Mutating a minibinder against a DUF695 protein

The target is a DUF695 domain-containing protein from Chitinophagaceae.

Target sequence: MKSEKATYVGFEFEVEGYPAIAIINTDLKNVEEQAQYTHSVFIEIMPDQYNEMGHPLEEEHDYLVAVEKEMIAYLESQTNSVHVGHTTVYRRREIIFYTKDPEPVQTFLEHFLSTIERENSFEIESDKEWQNVSAFYELL

Starting binder: GIKIYAVPIDAAIVDNSNPSDEDLREVIEIMAEEVEEKGLDLEVLEEQAEVLARIIYYDLGLSEEKYKELQEKIERILEEVIEEIKQ

Predicted complex (target, then binder):
Amino acid sequence: MKSEKATYVGFEFEVEGYPAIAIINTDLKNVEEQAQYTHSVFIEIMPDQYNEMGHPLEEEHDYLVAVEKEMIAYLESQTNSVHVGHTTVYRRREIIFYTKDPEPVQTFLEHFLSTIERENSFEIESDKEWQNVSAFYELL
Amino acid sequence: GIKIYAVPIDAAIVDNSNPSDEDLREVIEIMAEEVEEKGLDLEVLEEQAEVLARIIYYDLGLSEEKYKELQEKIERILEEVIEEIKQ
Repeated sequence: MKSEKATYVGFEFEVEGYPAIAIINTDLKNVEEQAQYTHSVFIEIMPDQYNEMGHPLEEEHDYLVAVEKEMIAYLESQTNSVHVGHTTVYRRREIIFYTKDPEPVQTFLEHFLSTIERENSFEIESDKEWQNVSAFYELL
Repeated sequence: GIKIYAVPIDAAIVDNSNPSDEDLREVIEIMAEEVEEKGLDLEVLEEQAEVLARIIYYDLGLSEEKYKELQEKIERILEEVIEEIKQ
């Protein structure tokens, strides 16, 4: 959220018969700008409250949004990172960034996620071609 | 398999479990402009509005009651936007 008016695109799809949603930042579709951010950052958070389809209930969503906003605020201001968006799949919220600075991002996430009262994990991978999110950007 | 529908979403909607009428209208107007620019049928706009409602329902965790209210709100806004386009 570099801007209150940043535009996203919402995707509705299915994963193993469950409805899945992705919310993806359209400002990042330019390939030359993508190439500057060499590493994908996927943060997985397991909600505590979810419906039969595994999607967060309203209050749990509010909590997950607050967590996501805090990560965006830090990573975009204190590191060279961009927020791609998030997905919601059966019992799982994934928050997605790309970064030029994998080491400071890893340090922040190790500390920040240890304070989160939900099951969580993260993975940082070299991904100069943005392959881990290409399915979304190819549809734009 | 994957069924993918893409609709524009304002950041205010992403961050809010109860989007305002103004926020929804802004998104629906963006969708309408894209449909017109591409020369697509207004039925496409109606389909996109249905997808928007489902995305908000599933991603934001709305109750069934709030989802029904959202659908009605989106339908009303869509009708207004379509009427404005015809003018």

All structures and outcomes here are computed predictions, untested by experiment.

The binder's strand residue Tyr5 pairs backbones with target Glu12, and its third-helix Leu60 touches target His61. What do arginine in place of Tyr5 and proline in place of Leu60 do to binding?

Prediction: They weaken it, and no reliable pose emerges. Proline, lacking a backbone amide hydrogen, may disrupt the helix. The starting design remains the parent, which only an improved mutant replaces.

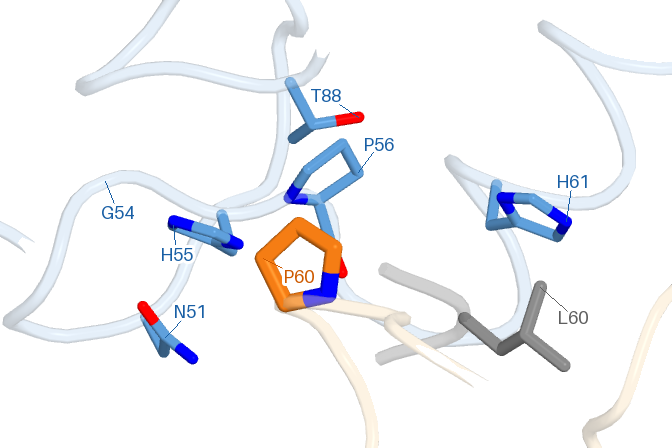
Proline (orange) in place of Leu60 (gray), with target residues including Pro56 and His61 in blue. Each close-up shows one of several predicted models, with close polar atoms joined by dashes; the text counts only contacts that most of the models share.

First-helix Asp15 touches target Lys69, while third-helix Tyr58 lies against target Pro19, Ile21 and His55. Do phenylalanine in place of Asp15 and leucine in place of Tyr58 loosen the binder's hold?

Prediction: No, the hold is about the same. Phe15 adds target Tyr8, Ile72 and His83, but Leu58 loses target Pro19 and binder Ile9 stops packing against target Tyr8, perhaps cancelling the gain.

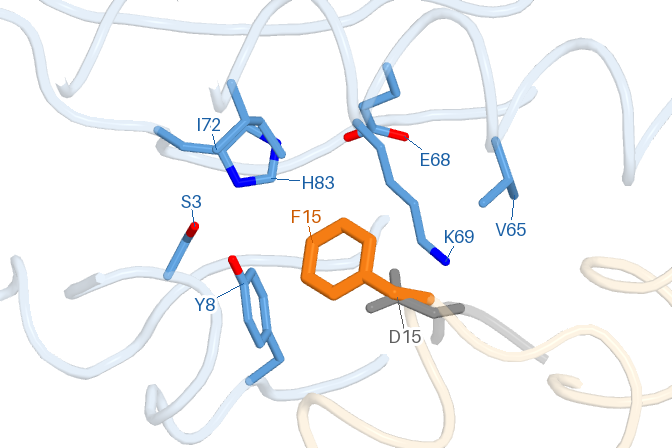
Phenylalanine in place of Asp15, with target Tyr8, Lys69, Ile72 and His83.

Strand residue Val7 pairs backbones with target Gly10, and third-helix Arg54 forms a salt bridge with target Glu12. With proline in place of Val7 and lysine in place of Arg54, is the mutant a stronger or weaker binder than the parent?

Prediction: A weaker one, without a dependable pose. Proline probably interrupts strand pairing, though lysine may contribute.

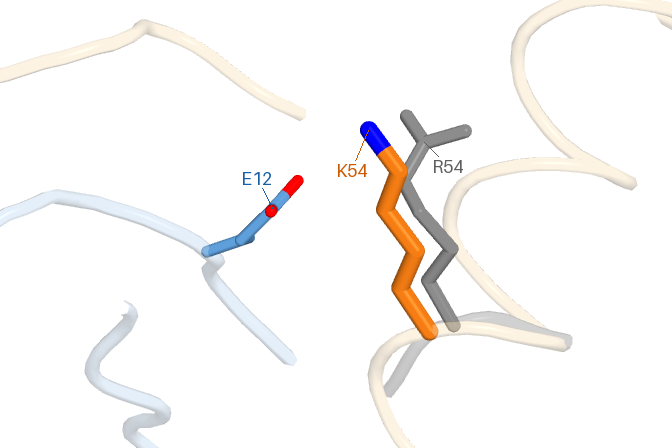
Lysine in place of Arg54, with target Glu12.

Tyr5 still pairs with target Glu12, and Leu60 touches target His61. Do arginine in place of Tyr5 and histidine in place of Leu60 improve binding?

Prediction: Yes, and this mutant becomes the parent. Both contacts persist, leaving the gain unexplained. Since the first mutant also carries Arg5, its setback points to Pro60.

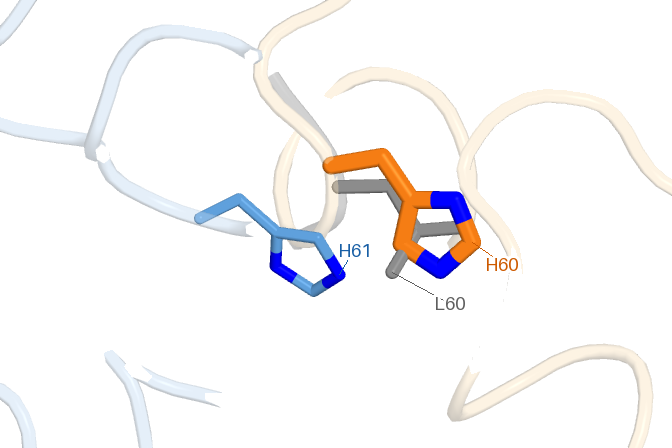
Histidine in place of Leu60, with target His61.

First-helix Val14 rests against target Tyr8 and Ile23, and loop residue Gly61 bonds to target Glu58's backbone. What do lysine in place of Val14 and asparagine in place of Gly61 do to binding?

Prediction: They weaken it. Lys14 keeps both neighbours, while Asn61 trades the hydrogen bond for contact with target Leu57. Either that trade or placing charge on a hydrophobic patch could be responsible.

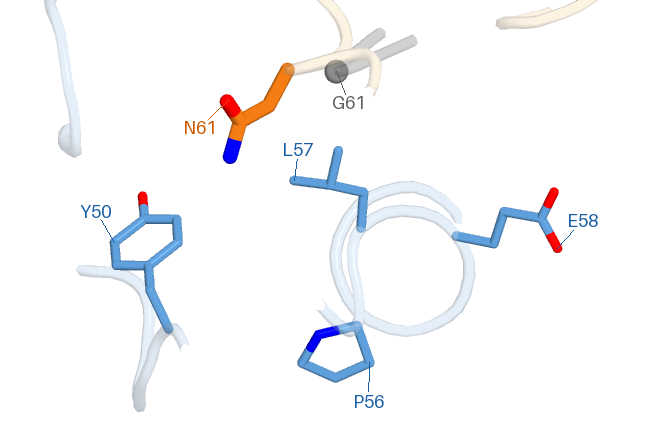
Asparagine in place of Gly61, with target Pro56, Leu57 and Glu58.

In the binder's loops, Asp10 grazes target Thr7 and Ser17 touches target Glu58. Do phenylalanine in place of Asp10 and histidine in place of Ser17 reduce the hold?

Prediction: No, it is essentially unaffected. Phe10 only brushes target Tyr8, while His17 hydrogen-bonds to target Glu58 and Asp62, possibly just replacing bonds to water.

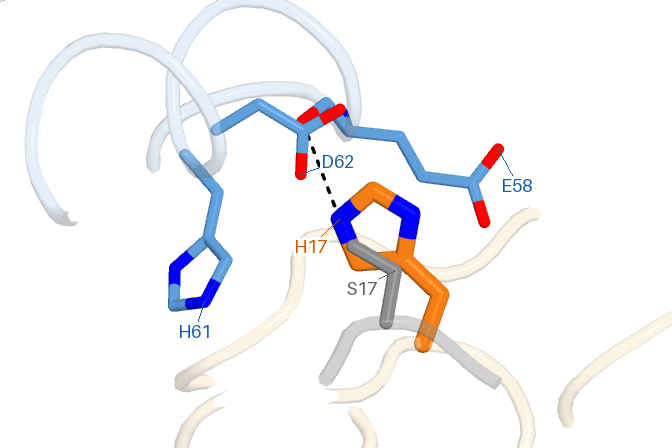
Histidine in place of Ser17, with target Glu58, His61 and Asp62.

On the strand, Ala6 sits against target Phe11 and Val7 pairs with target Gly10. Do lysine in place of Ala6 and phenylalanine in place of Val7 make a stronger binder or a weaker one?

Prediction: A far weaker one, with no trustworthy pose. The larger side chains may crowd the paired strands apart.

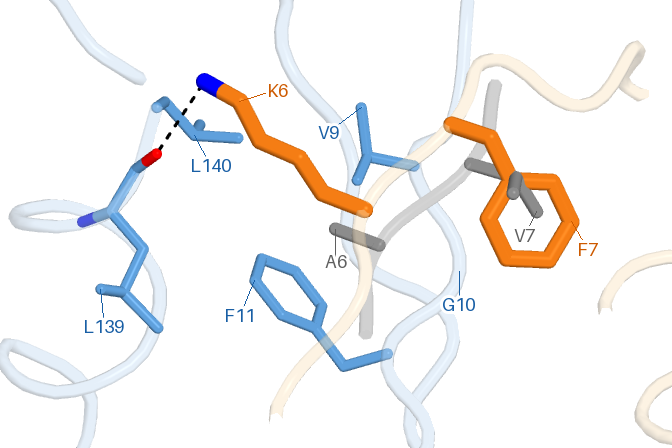
Lysine in place of Ala6 and phenylalanine in place of Val7, with target Gly10, Phe11 and Leu139.

Strand residue Ile9 pairs with target Tyr8 and touches target Gly10; third-helix Ile56 makes no lasting target contact. Is leucine in place of both Ile9 and Ile56 an improvement?

Prediction: Yes, and both mutations carry forward. Leu9 adds a backbone bond to target Thr7 and packing against target Tyr8 and Ile23, while binder Arg5 gains a salt bridge to target Glu12. Leu9 may fit better, though Leu56 could help indirectly.

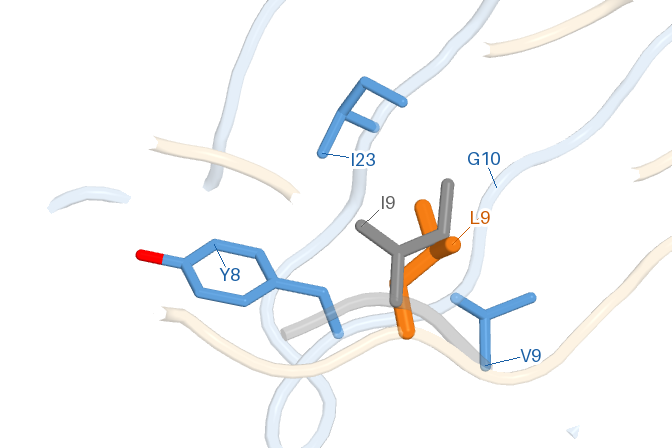
Leucine in place of Ile9, with target Tyr8, Gly10 and Ile23.

Arg5 and fourth-helix Lys66 form salt bridges with target Glu12 and Glu58, respectively. What do valine in place of Arg5 and leucine in place of Lys66 do to binding?

Prediction: Nothing notable; binding holds steady. Both bridges vanish, so they may be dispensable, or offset by new hydrogen bonds from binder Asp59 to target Thr88 and Arg93.

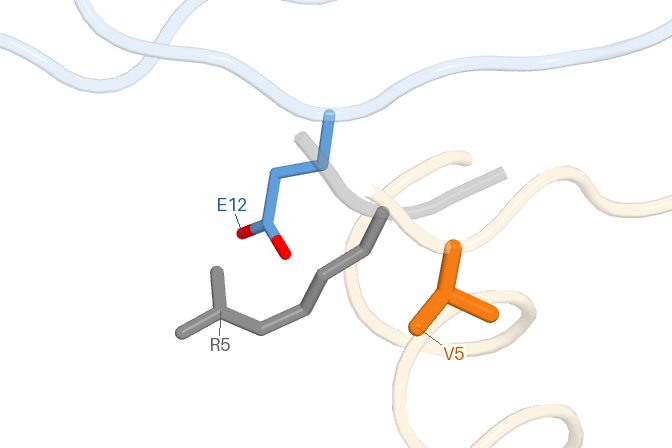
Valine in place of Arg5, with target Glu12.

First-helix Ala11 skims target Thr7 and Tyr8, and second-helix Glu26 grazes target Lys5. Do leucine in place of Ala11 and histidine in place of Glu26 loosen the hold?

Prediction: Yes, the hold is reduced. Leu11 meets target Tyr8 and His26 meets target Glu4, but binder Ile4 loses target Phe11 and binder Tyr58 loses target Met53. Added bulk may shift the binder.

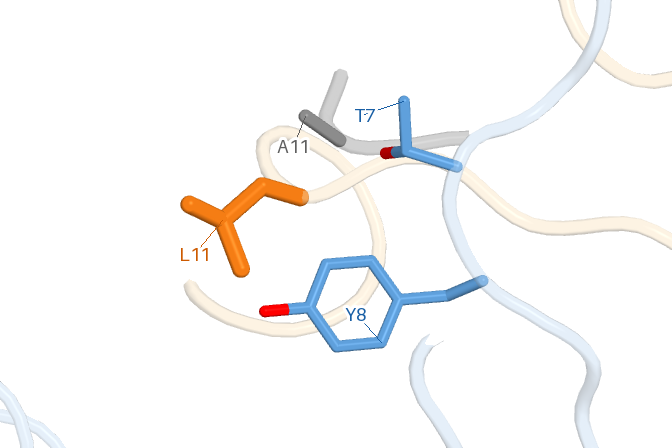
Leucine in place of Ala11, with target Thr7 and Tyr8.

In the third helix, Tyr58 covers target Pro19, Ile21, Met53 and His55, while Asp59 touches target Ile23 and hydrogen-bonds to target His61 and His86. With histidine in place of Tyr58 and glutamate in place of Asp59, is binding stronger or weaker?

Prediction: Stronger, giving a new parent. His58 loses target Met53, while Glu59 keeps both bonds and adds packing against target Ile21 and His61. Glutamate's longer reach may help, but neither mutation is tested alone.

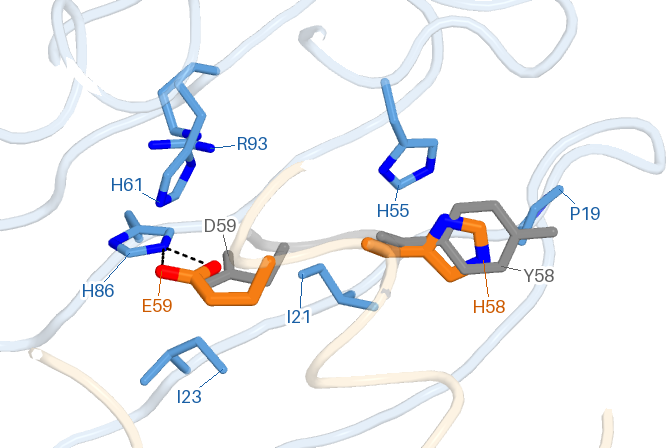
Histidine in place of Tyr58 and glutamate in place of Asp59, with target Ile21, His55, His61 and His86.

In the second helix, Glu29 has no consistent target partner and Ile30 touches target Ala6; Arg54 still bridges to target Glu12. Do leucine in place of Glu29, methionine in place of Ile30 and phenylalanine in place of Arg54 improve binding?

Prediction: No, a regression. Met30 only grazes target Lys5, and Phe54 lies against target Glu12 and Pro19. Losing the charge pair is a plausible cause.

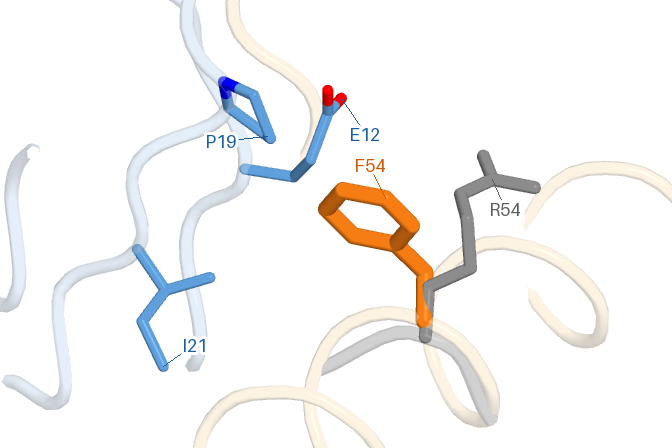
Phenylalanine in place of Arg54, with target Glu12, Pro19 and Ile21.

His60 now only brushes target Glu58 and His61, and Glu29 remains unengaged. What do aspartate in place of Glu29 and tyrosine in place of His60 do to binding?

Prediction: Little; binding holds steady. Tyr60 settles against target His61 and Asp29 finds no partner, suggesting that either ring serves at position 60.

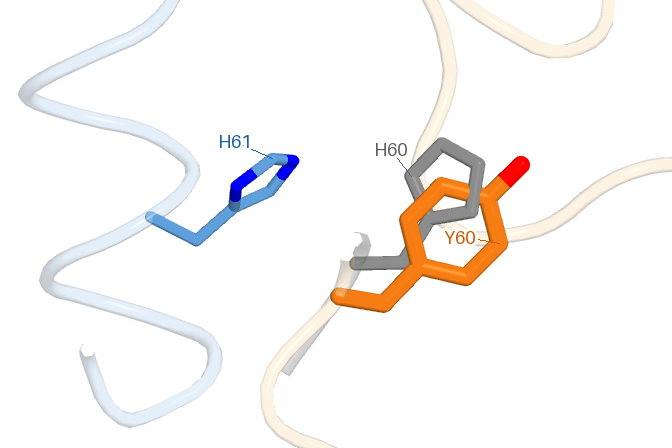
Tyrosine in place of His60, with target His61.

Loop residue Asp10 skims target Lys5 through Tyr8, and His58 contacts target Pro19, Ile21 and His55. Do asparagine in place of Asp10 and leucine in place of His58 reduce the hold?

Prediction: No, it becomes firmer, and both are kept. Asn10 grazes target Tyr8, and Leu58 adds target Met53. Leucine plausibly suits this largely hydrophobic patch, but it brings no gain in the earlier Phe15 mutant, so context or Asn10 may matter.

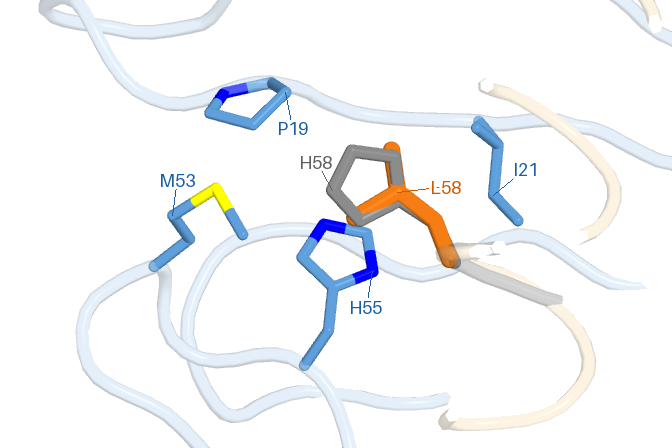
Leucine in place of His58, with target Pro19, Ile21, Met53 and His55.

Leu9 pairs with target Thr7 and Tyr8 and nestles against target Tyr8, Val9, Gly10 and Ile23; Glu29 still lacks a partner. With methionine in place of both Leu9 and Glu29, is the mutant a stronger or weaker binder?

Prediction: Neither; it binds about equally. Met9 keeps all but target Val9, and Met29 brushes target Ser3. One hydrophobic side chain apparently substitutes for another.

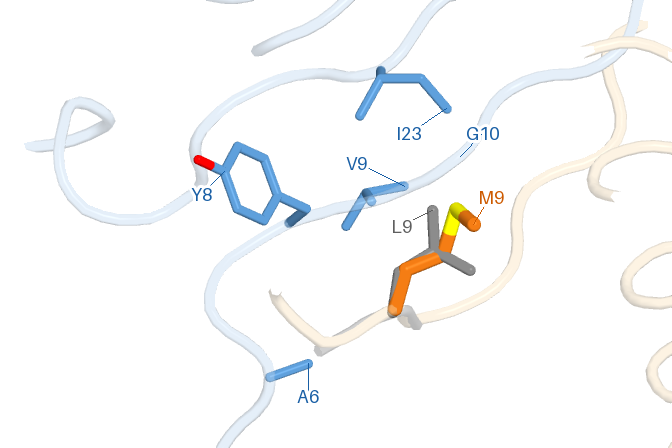
Methionine in place of Leu9, with target Tyr8, Gly10 and Ile23.

The parent's Leu9 retains those contacts, while loop residue Ile2 and third-helix Gln48 have no stable ones. Do threonine in place of Ile2, valine in place of Leu9 and asparagine in place of Gln48 improve binding?

Prediction: Yes, and all three are kept. Binder Val9 still pairs with target Tyr8 but loses target Thr7 and Ile23. Thr2 grazes target Glu14, and binder Val14 and Asp15 gain contacts with target Met1. Valine's preference for strands may help, though the credit cannot be assigned.

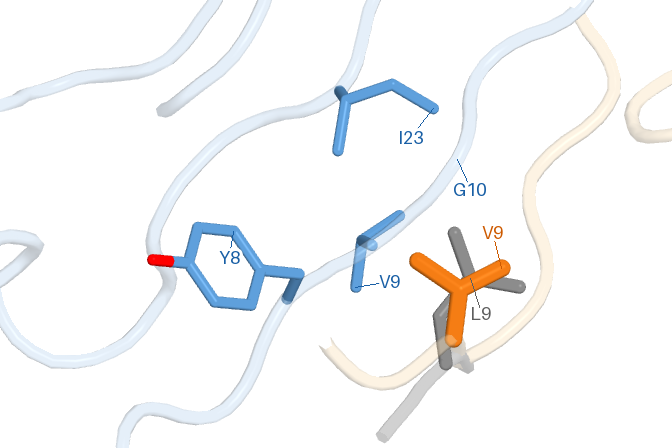
Valine in place of Leu9, with target Tyr8, Val9, Gly10 and Ile23.

This mutant is the best overall, predicted to bind far better than the start: GTKIRAVPVNAAIVDNSNPSDEDLREVIEIMAEEVEEKGLDLEVLEENAEVLARILYLEHGLSEEKYKELQEKIERILEEVIEEIKQ

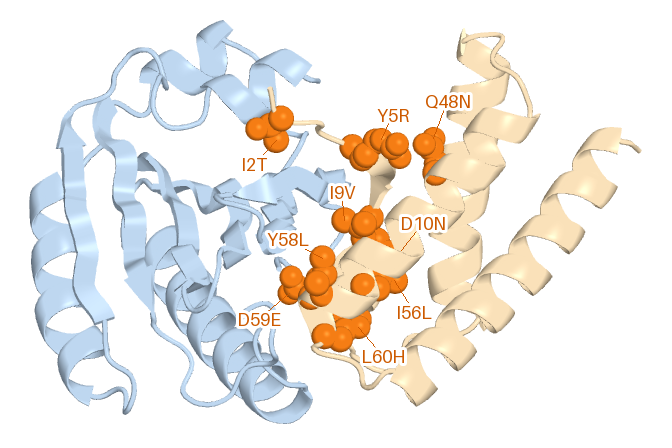
The final complex, with the target pale blue, the binder pale orange and mutated side chains as orange spheres.

The predictions favor a binder strand whose positions 5, 7 and 9 pair backbones with target Glu12, Gly10 and Tyr8, with small Ala6 against target Phe11 and a hydrophobic residue such as valine at 9. Nonpolar Val14 covers target Ile23. In the third helix, they favor arginine at 54 opposite target Glu12, leucine at 58 over target Pro19 and Ile21, glutamate at 59 reaching target His61, His86 and Arg93, and histidine or tyrosine at 60, followed by glycine in the loop.

Although the mutations come in groups, the predictions argue against proline in the strand or at 60, bulk at 6, 7 and 11, charge at 14, and replacing Arg54 or Gly61. Extra contacts alone do not ensure stronger predicted binding.